Student: The target is a Rieske domain-containing protein from Actinomycetes: MAPVNDVPSAAAGTWTAALAEDELWEGDMTGVTVDGVKVLLMNVDGNVRAYRNRCPHQDWALDEGEFEDGTLVCSRHLWEFDALSGKGINPDDCALTTFPSKVEGGTIWVSVA

The starting binder is an antibody Fv: VH: QVQLQESGPGLVKPSETLSLTCTVSGFSIRGSKNHWVRQAPGKGLEWLGVIKNPEDKKYNTPFTSRLTISVDTSKNQFSLKLSSVTAADTAVYYCARDKNLTLDHWGQGTLVTVSS VL: EIVLTQSPDFQSVTPKEKVTITCRASQSVIYLLHWYQQKPDQSPKLLIKHTNLLASGIPSRFSGSGSGTDFTLTINSLEAEDAATYYCQQSFGDPRTFGQGTKLEIK

Where do they meet?

Tutor: The site centres on the target's Ala17 to Thr33, where strands flank a short helix carrying Asp22 and Glu23 and a loop carrying Trp25 and Glu26. Target Lys38 and Asp63 lie nearby. Binder residues are marked heavy or light, and each chain is numbered sequentially. All structures and changes in binding here are computed, and none has been confirmed by measurement.

Student: What does light Gly93→Ala do?

Tutor: It is predicted to be neutral, so the start remains the working design. This CDR-L3 glycine grazes target Glu23, and alanine only skims Ala20, Asp22 and Glu23. Changes elsewhere may cancel: light Asp94 gains a backbone hydrogen bond to target Glu23, while heavy Lys58 loses its salt bridge there.

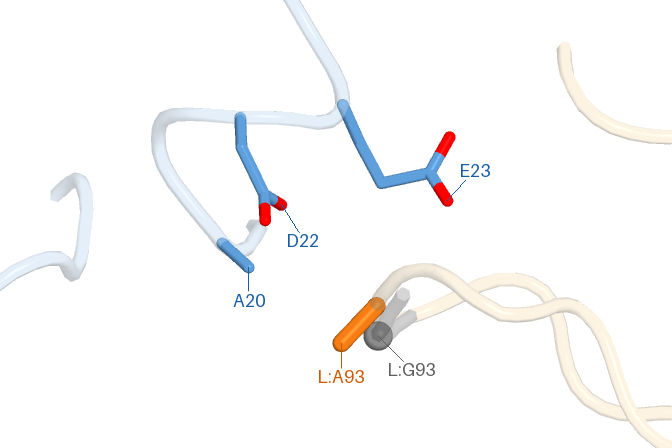
Light Gly93→Ala, with the old residue gray, the new one orange, and target Ala20, Asp22 and Glu23 blue. The close-ups each come from a single predicted structure, whose polar contacts are dashed; only those that persist from model to model count as bonds in the text.

Student: And heavy Asp56→His?

Tutor: Predicted affinity increases, and this becomes the working design. Both side chains rest against target Trp25 from CDR-H2, and no new contact explains the gain. Removing a negative charge near the target's acidic Glu26 and Asp28 may be what helps.

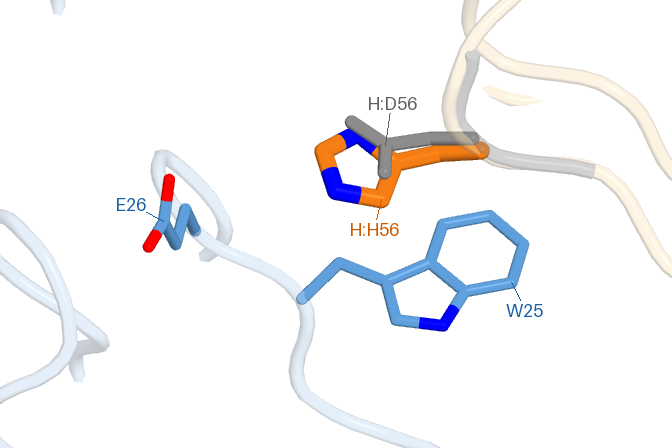
Heavy Asp56→His beside target Trp25 and Glu26.

Student: How does heavy Lys52→Asn fare?

Tutor: It is predicted to be severely damaging, so lysine stays. This CDR-H2 lysine lies against target Trp25, hydrogen-bonds to the Glu26 backbone and forms a salt bridge with Asp28. The candidate cannot be placed reliably, so its contacts are unknown, but a short, neutral asparagine could not keep that salt bridge.

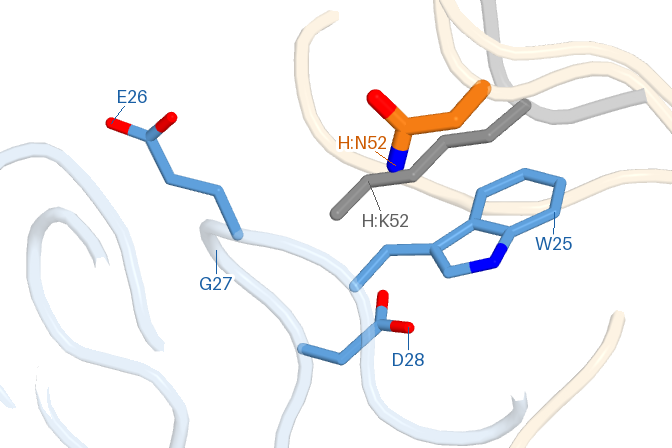
Heavy Lys52→Asn with target Trp25, Glu26, Gly27 and Asp28.

Student: What about light Phe92→Lys?

Tutor: That is predicted to be tolerated, with no gain, and phenylalanine stays. The CDR-L3 ring contacts target Leu19, whereas lysine only brushes Ala20. Heavy Lys58 regains contact with target Asp22, and light Ile30 loses target Ala18. These shifts don't clearly explain why losing the ring costs so little.

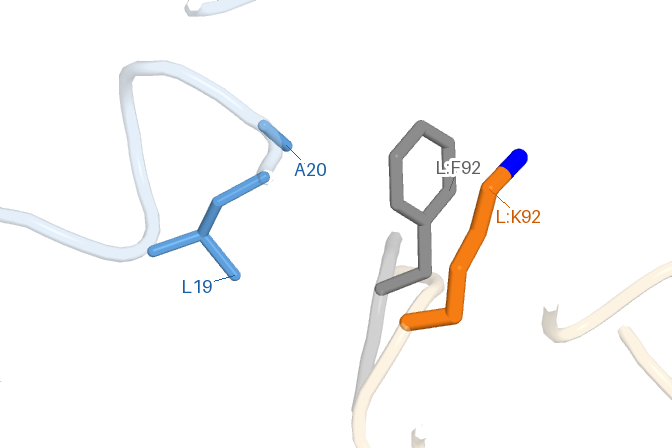
Light Phe92→Lys near target Leu19 and Ala20.

Student: What happens with light Ile30→Val?

Tutor: This candidate is a better predicted binder and is carried forward. In CDR-L1, isoleucine touches target Ala17 and Ala18, while valine, one carbon smaller, reaches only Ala17. It may fit more easily beside that strand, but the contacts don't account for the improvement.

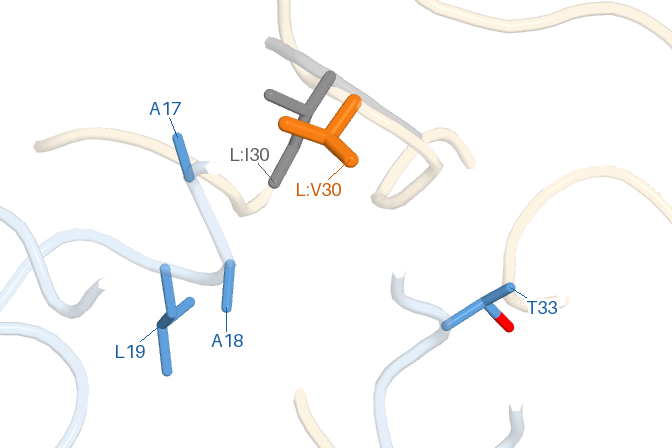
Light Ile30→Val with target Ala17, Ala18, Leu19 and Thr33.

Student: And light Asp94→Lys?

Tutor: It is predicted to boost binding and joins the working design. The CDR-L3 aspartate sits close to target Asp22 and Glu23, which share its charge. Lysine forms a salt bridge with Glu23, hydrogen-bonds to the Asp22 backbone and lies along Glu23 and Trp25. Heavy Lys58 gives up the equivalent polar bonds, and light Val30 loses target Ala17, but turning repulsion into attraction probably outweighs that.

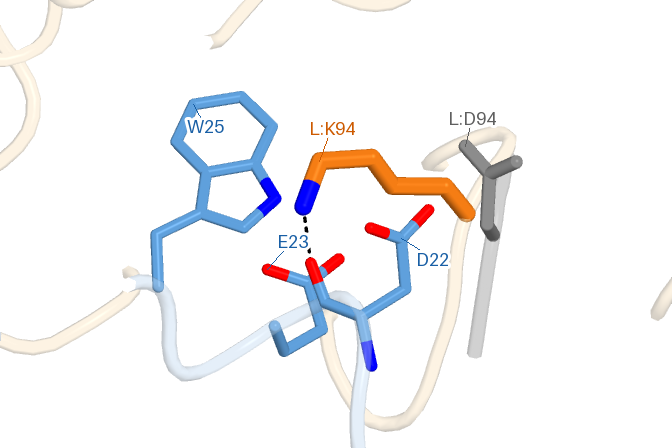
Light Asp94→Lys with target Asp22, Glu23 and Trp25.

Student: What comes of heavy Lys52→Asn + heavy Leu101→Thr?

Tutor: Predicted affinity decreases sharply, and neither is kept. Heavy Asn52 still touches target Trp25 but lacks lysine's bonds to Glu26 and Asp28. In CDR-H3, heavy Leu101 nestles against target Leu19, Glu23 and Thr30, whereas threonine hardly reaches Leu19 and Thr30. New hydrogen bonds from that loop to the target backbone apparently don't compensate. Since heavy Lys52→Asn alone is already predicted to be very damaging, threonine's share is unclear.

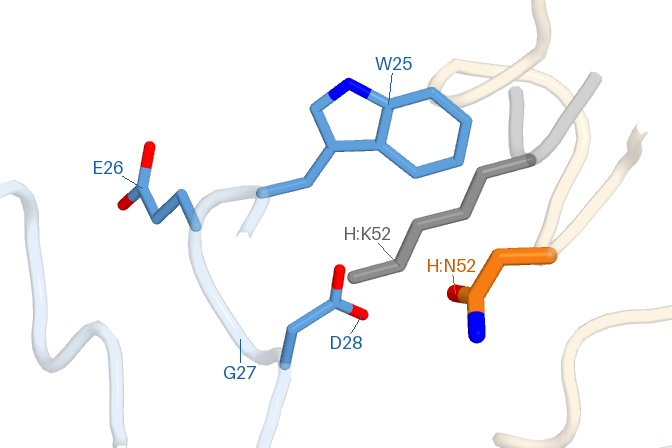
Heavy Lys52→Asn beside target Trp25 through Asp28.

Student: How about heavy His56→Asn?

Tutor: It is predicted to be neutral, so histidine stays. Both lean on target Trp25. That two different, largely uncharged side chains do equally well suggests the earlier gain comes from removing aspartate's charge more than from adding a ring.

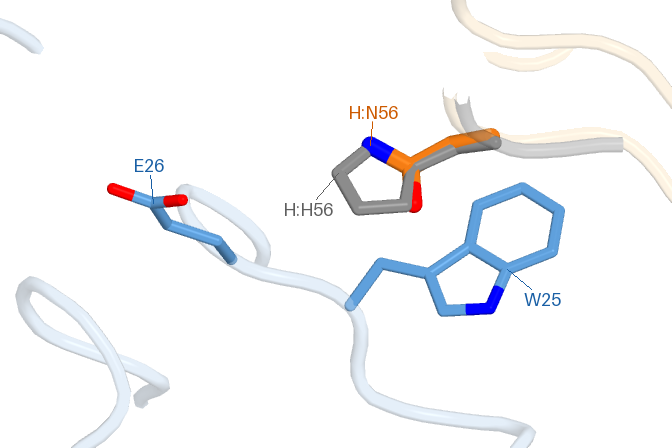
Heavy His56→Asn next to target Trp25 and Glu26.

Student: What does heavy Lys33→Tyr do?

Tutor: It gives a far poorer predicted binder and is set aside. This CDR-H1 lysine contacts target Trp25 and Asp28, forming a salt bridge with the latter. Tyrosine touches both and hydrogen-bonds to Asp28 and the Trp25 backbone, but carries no charge. Hydrogen bonds seem a poor substitute for charge pairing on this acidic patch.

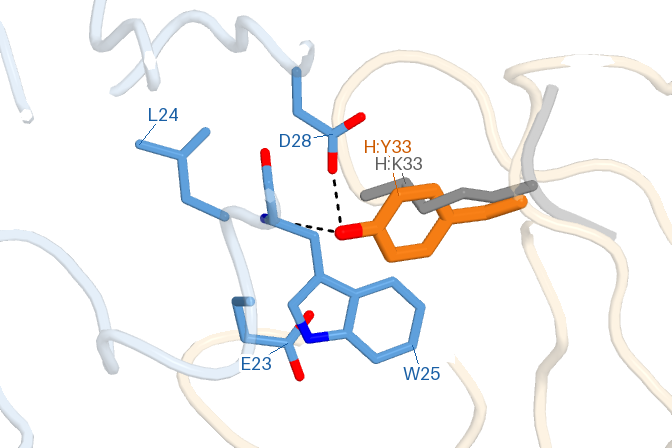
Heavy Lys33→Tyr with target Glu23, Leu24, Trp25 and Asp28.

Student: And light Phe92→Tyr?

Tutor: That is predicted to diminish binding, so it is dropped. In the current working design, phenylalanine spreads across target Ala17, Ala18, Leu19 and Ala20, with a hydrogen bond between its backbone and Ala20's. Tyrosine keeps the bond but rests only against Leu19. Its hydroxyl may be hard to accommodate on this nonpolar strand.

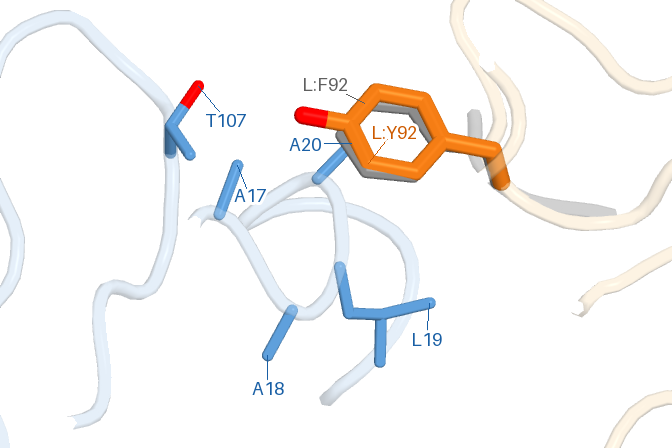
Light Phe92→Tyr with target Ala17 through Ala20 and Thr107.

Student: What about light Phe92→Val?

Tutor: It is predicted to be deleterious, and the working design stands. Valine only grazes target Ala20 and Glu23, losing the ring's broad contact and the backbone bond, although heavy Lys99 gains a hydrogen bond to the target's Gly65 backbone. Valine is probably too short to cover the strand. The tolerated lysine belongs to an earlier design, where the ring touches only Leu19 and may have less to lose.

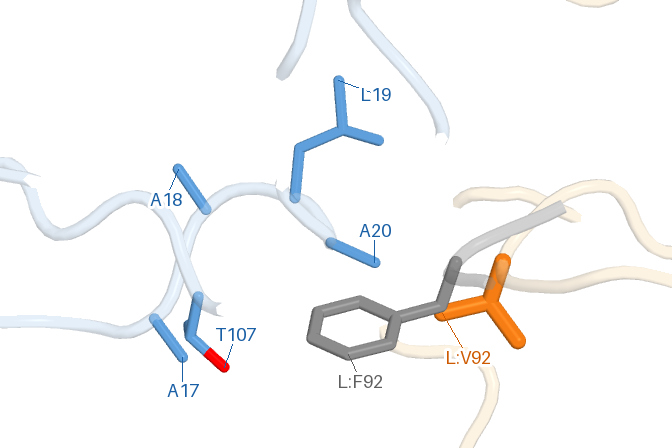
Light Phe92→Val beside target Ala17 through Ala20 and Thr107.

Student: How does heavy Asn100→Leu fare?

Tutor: Predicted affinity decreases steeply, so asparagine is retained. From CDR-H3, it sits against target Asp63 and hydrogen-bonds to its backbone. Leucine instead meets target Glu66 and Val73, bonding to Glu66 through its own backbone. Its side chain cannot form hydrogen bonds, so the loop may lose a polar anchor.

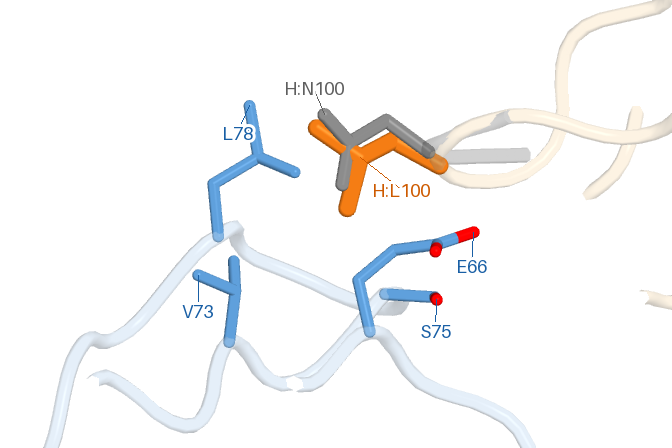
Heavy Asn100→Leu, with the old binder overlaid on the new pose, near target Glu66, Val73, Ser75 and Leu78.

Student: And light Leu53→Phe?

Tutor: The mutation is predicted to be neutral and isn't adopted. This CDR-L2 leucine scarcely reaches target Lys38, while phenylalanine lies against it. Extra nonpolar contact with a charged residue seems to add little.

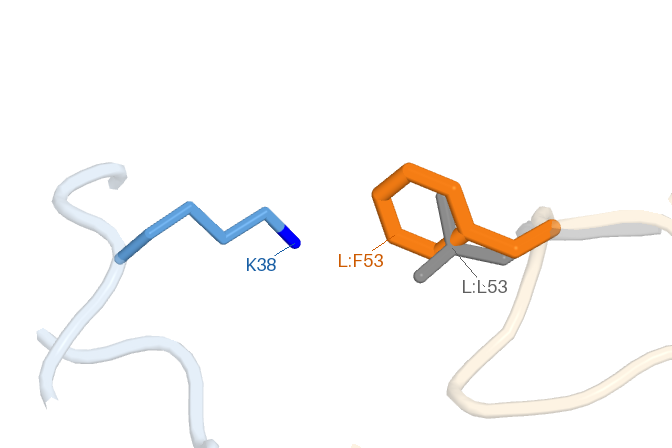
Light Leu53→Phe beside target Lys38.

Student: What happens with light Tyr31→Met + light Leu53→Glu?

Tutor: The pair is predicted to be advantageous, and both enter the working design. Methionine in CDR-L1 contacts target Thr33, as tyrosine does. Glutamate turns leucine's marginal contact with target Lys38 into a salt bridge. That pairing is a plausible contributor, but neither mutation appears alone, so the credit can't be assigned.

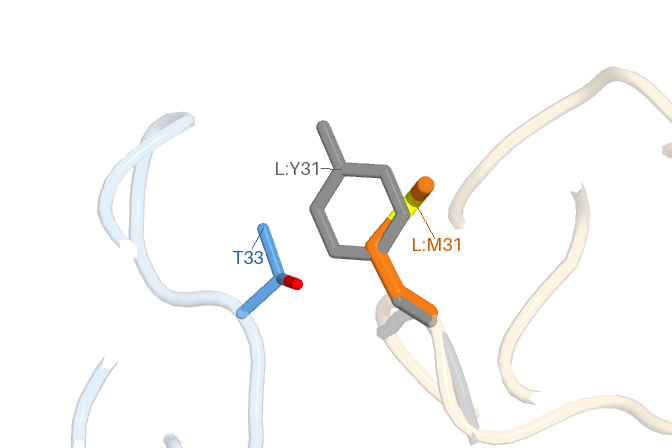
Light Tyr31→Met next to target Thr33.

Student: How about light Phe92→Ile?

Tutor: This candidate is a poorer predicted binder, so phenylalanine remains. Isoleucine keeps the backbone bond to target Ala20 and covers Ala18 and Leu19, but no longer lies against Ala17 or Ala20. Heavy Asn100 also loses its hydrogen bond to target Asp63. Being hydrophobic seems insufficient here without the ring's broad face.

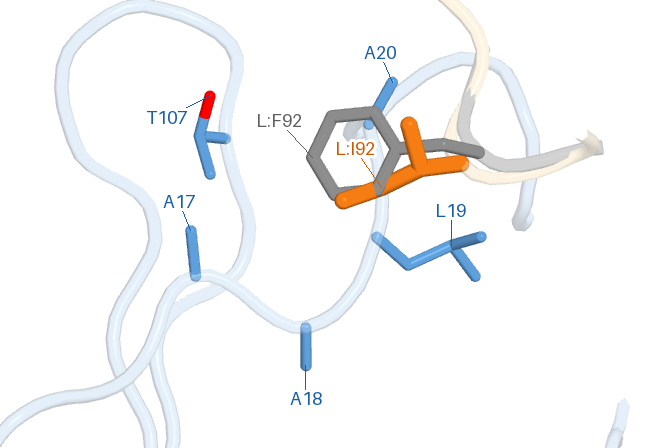
Light Phe92→Ile with target Ala17 through Ala20 and Thr107.

Student: What does light Gly93→Ala do in this working design?

Tutor: Predicted affinity is essentially unchanged, and glycine stays. Either residue only skims the target around Ala20 and Glu23. Light Lys94 gains a backbone hydrogen bond to target Glu23, with no evident benefit.

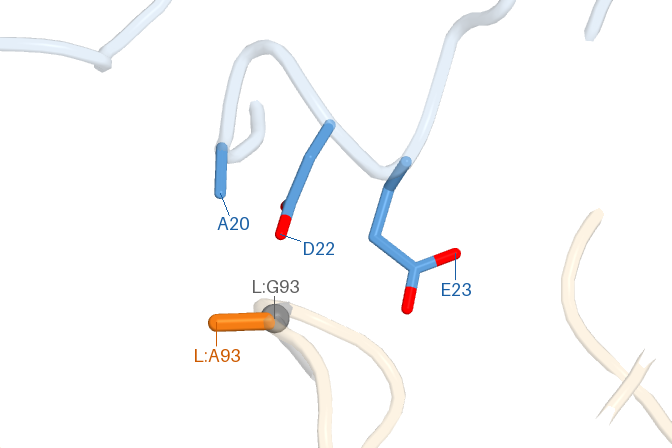
Light Gly93→Ala near target Ala20, Asp22 and Glu23.

Student: Which candidate ranks highest overall?

Tutor: The one carrying heavy Asp56→His + light Ile30→Val + light Tyr31→Met + light Leu53→Glu + light Asp94→Lys. It is a far better predicted binder than the start, and its interface is modelled with confidence.

Its sequence is: VH: QVQLQESGPGLVKPSETLSLTCTVSGFSIRGSKNHWVRQAPGKGLEWLGVIKNPEHKKYNTPFTSRLTISVDTSKNQFSLKLSSVTAADTAVYYCARDKNLTLDHWGQGTLVTVSS VL: EIVLTQSPDFQSVTPKEKVTITCRASQSVVMLLHWYQQKPDQSPKLLIKHTNELASGIPSRFSGSGSGTDFTLTINSLEAEDAATYYCQQSFGKPRTFGQGTKLEIK

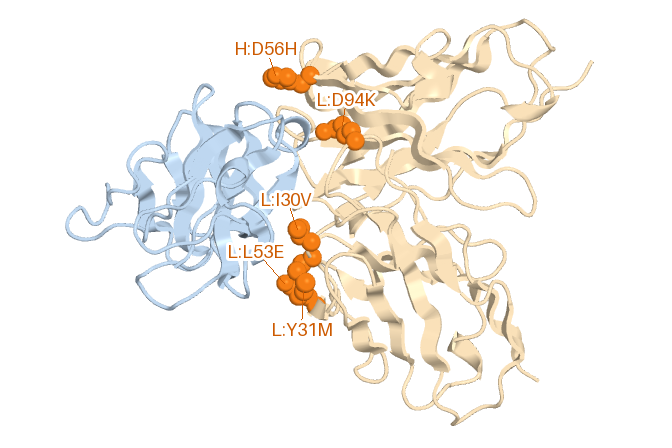
The whole final complex, with the target pale blue, the binder pale orange and side chains that differ from the start as orange spheres.

Student: So what does this target want from a binder?

Tutor: The predictions favor positive charge facing its acidic residues: heavy Lys33 and heavy Lys52 at target Asp28, and light Lys94 at target Glu23, all also lying against target Trp25. They favor an uncharged histidine or asparagine at heavy 56, phenylalanine at light 92 over the nonpolar strand, and asparagine over leucine at heavy 100. They also prefer valine to isoleucine at light 30, and light Met31 together with light Glu53, which faces target Lys38. Heavy Leu101 and light Arg96 add nonpolar contact and a salt bridge to target Glu23, respectively, though neither is varied alone.

The predictions argue against placing acids near the acidic patch, replacing heavy Lys33 or heavy Lys52 with neutral residues, and swapping light Phe92 for tyrosine or a branched side chain once it covers the strand.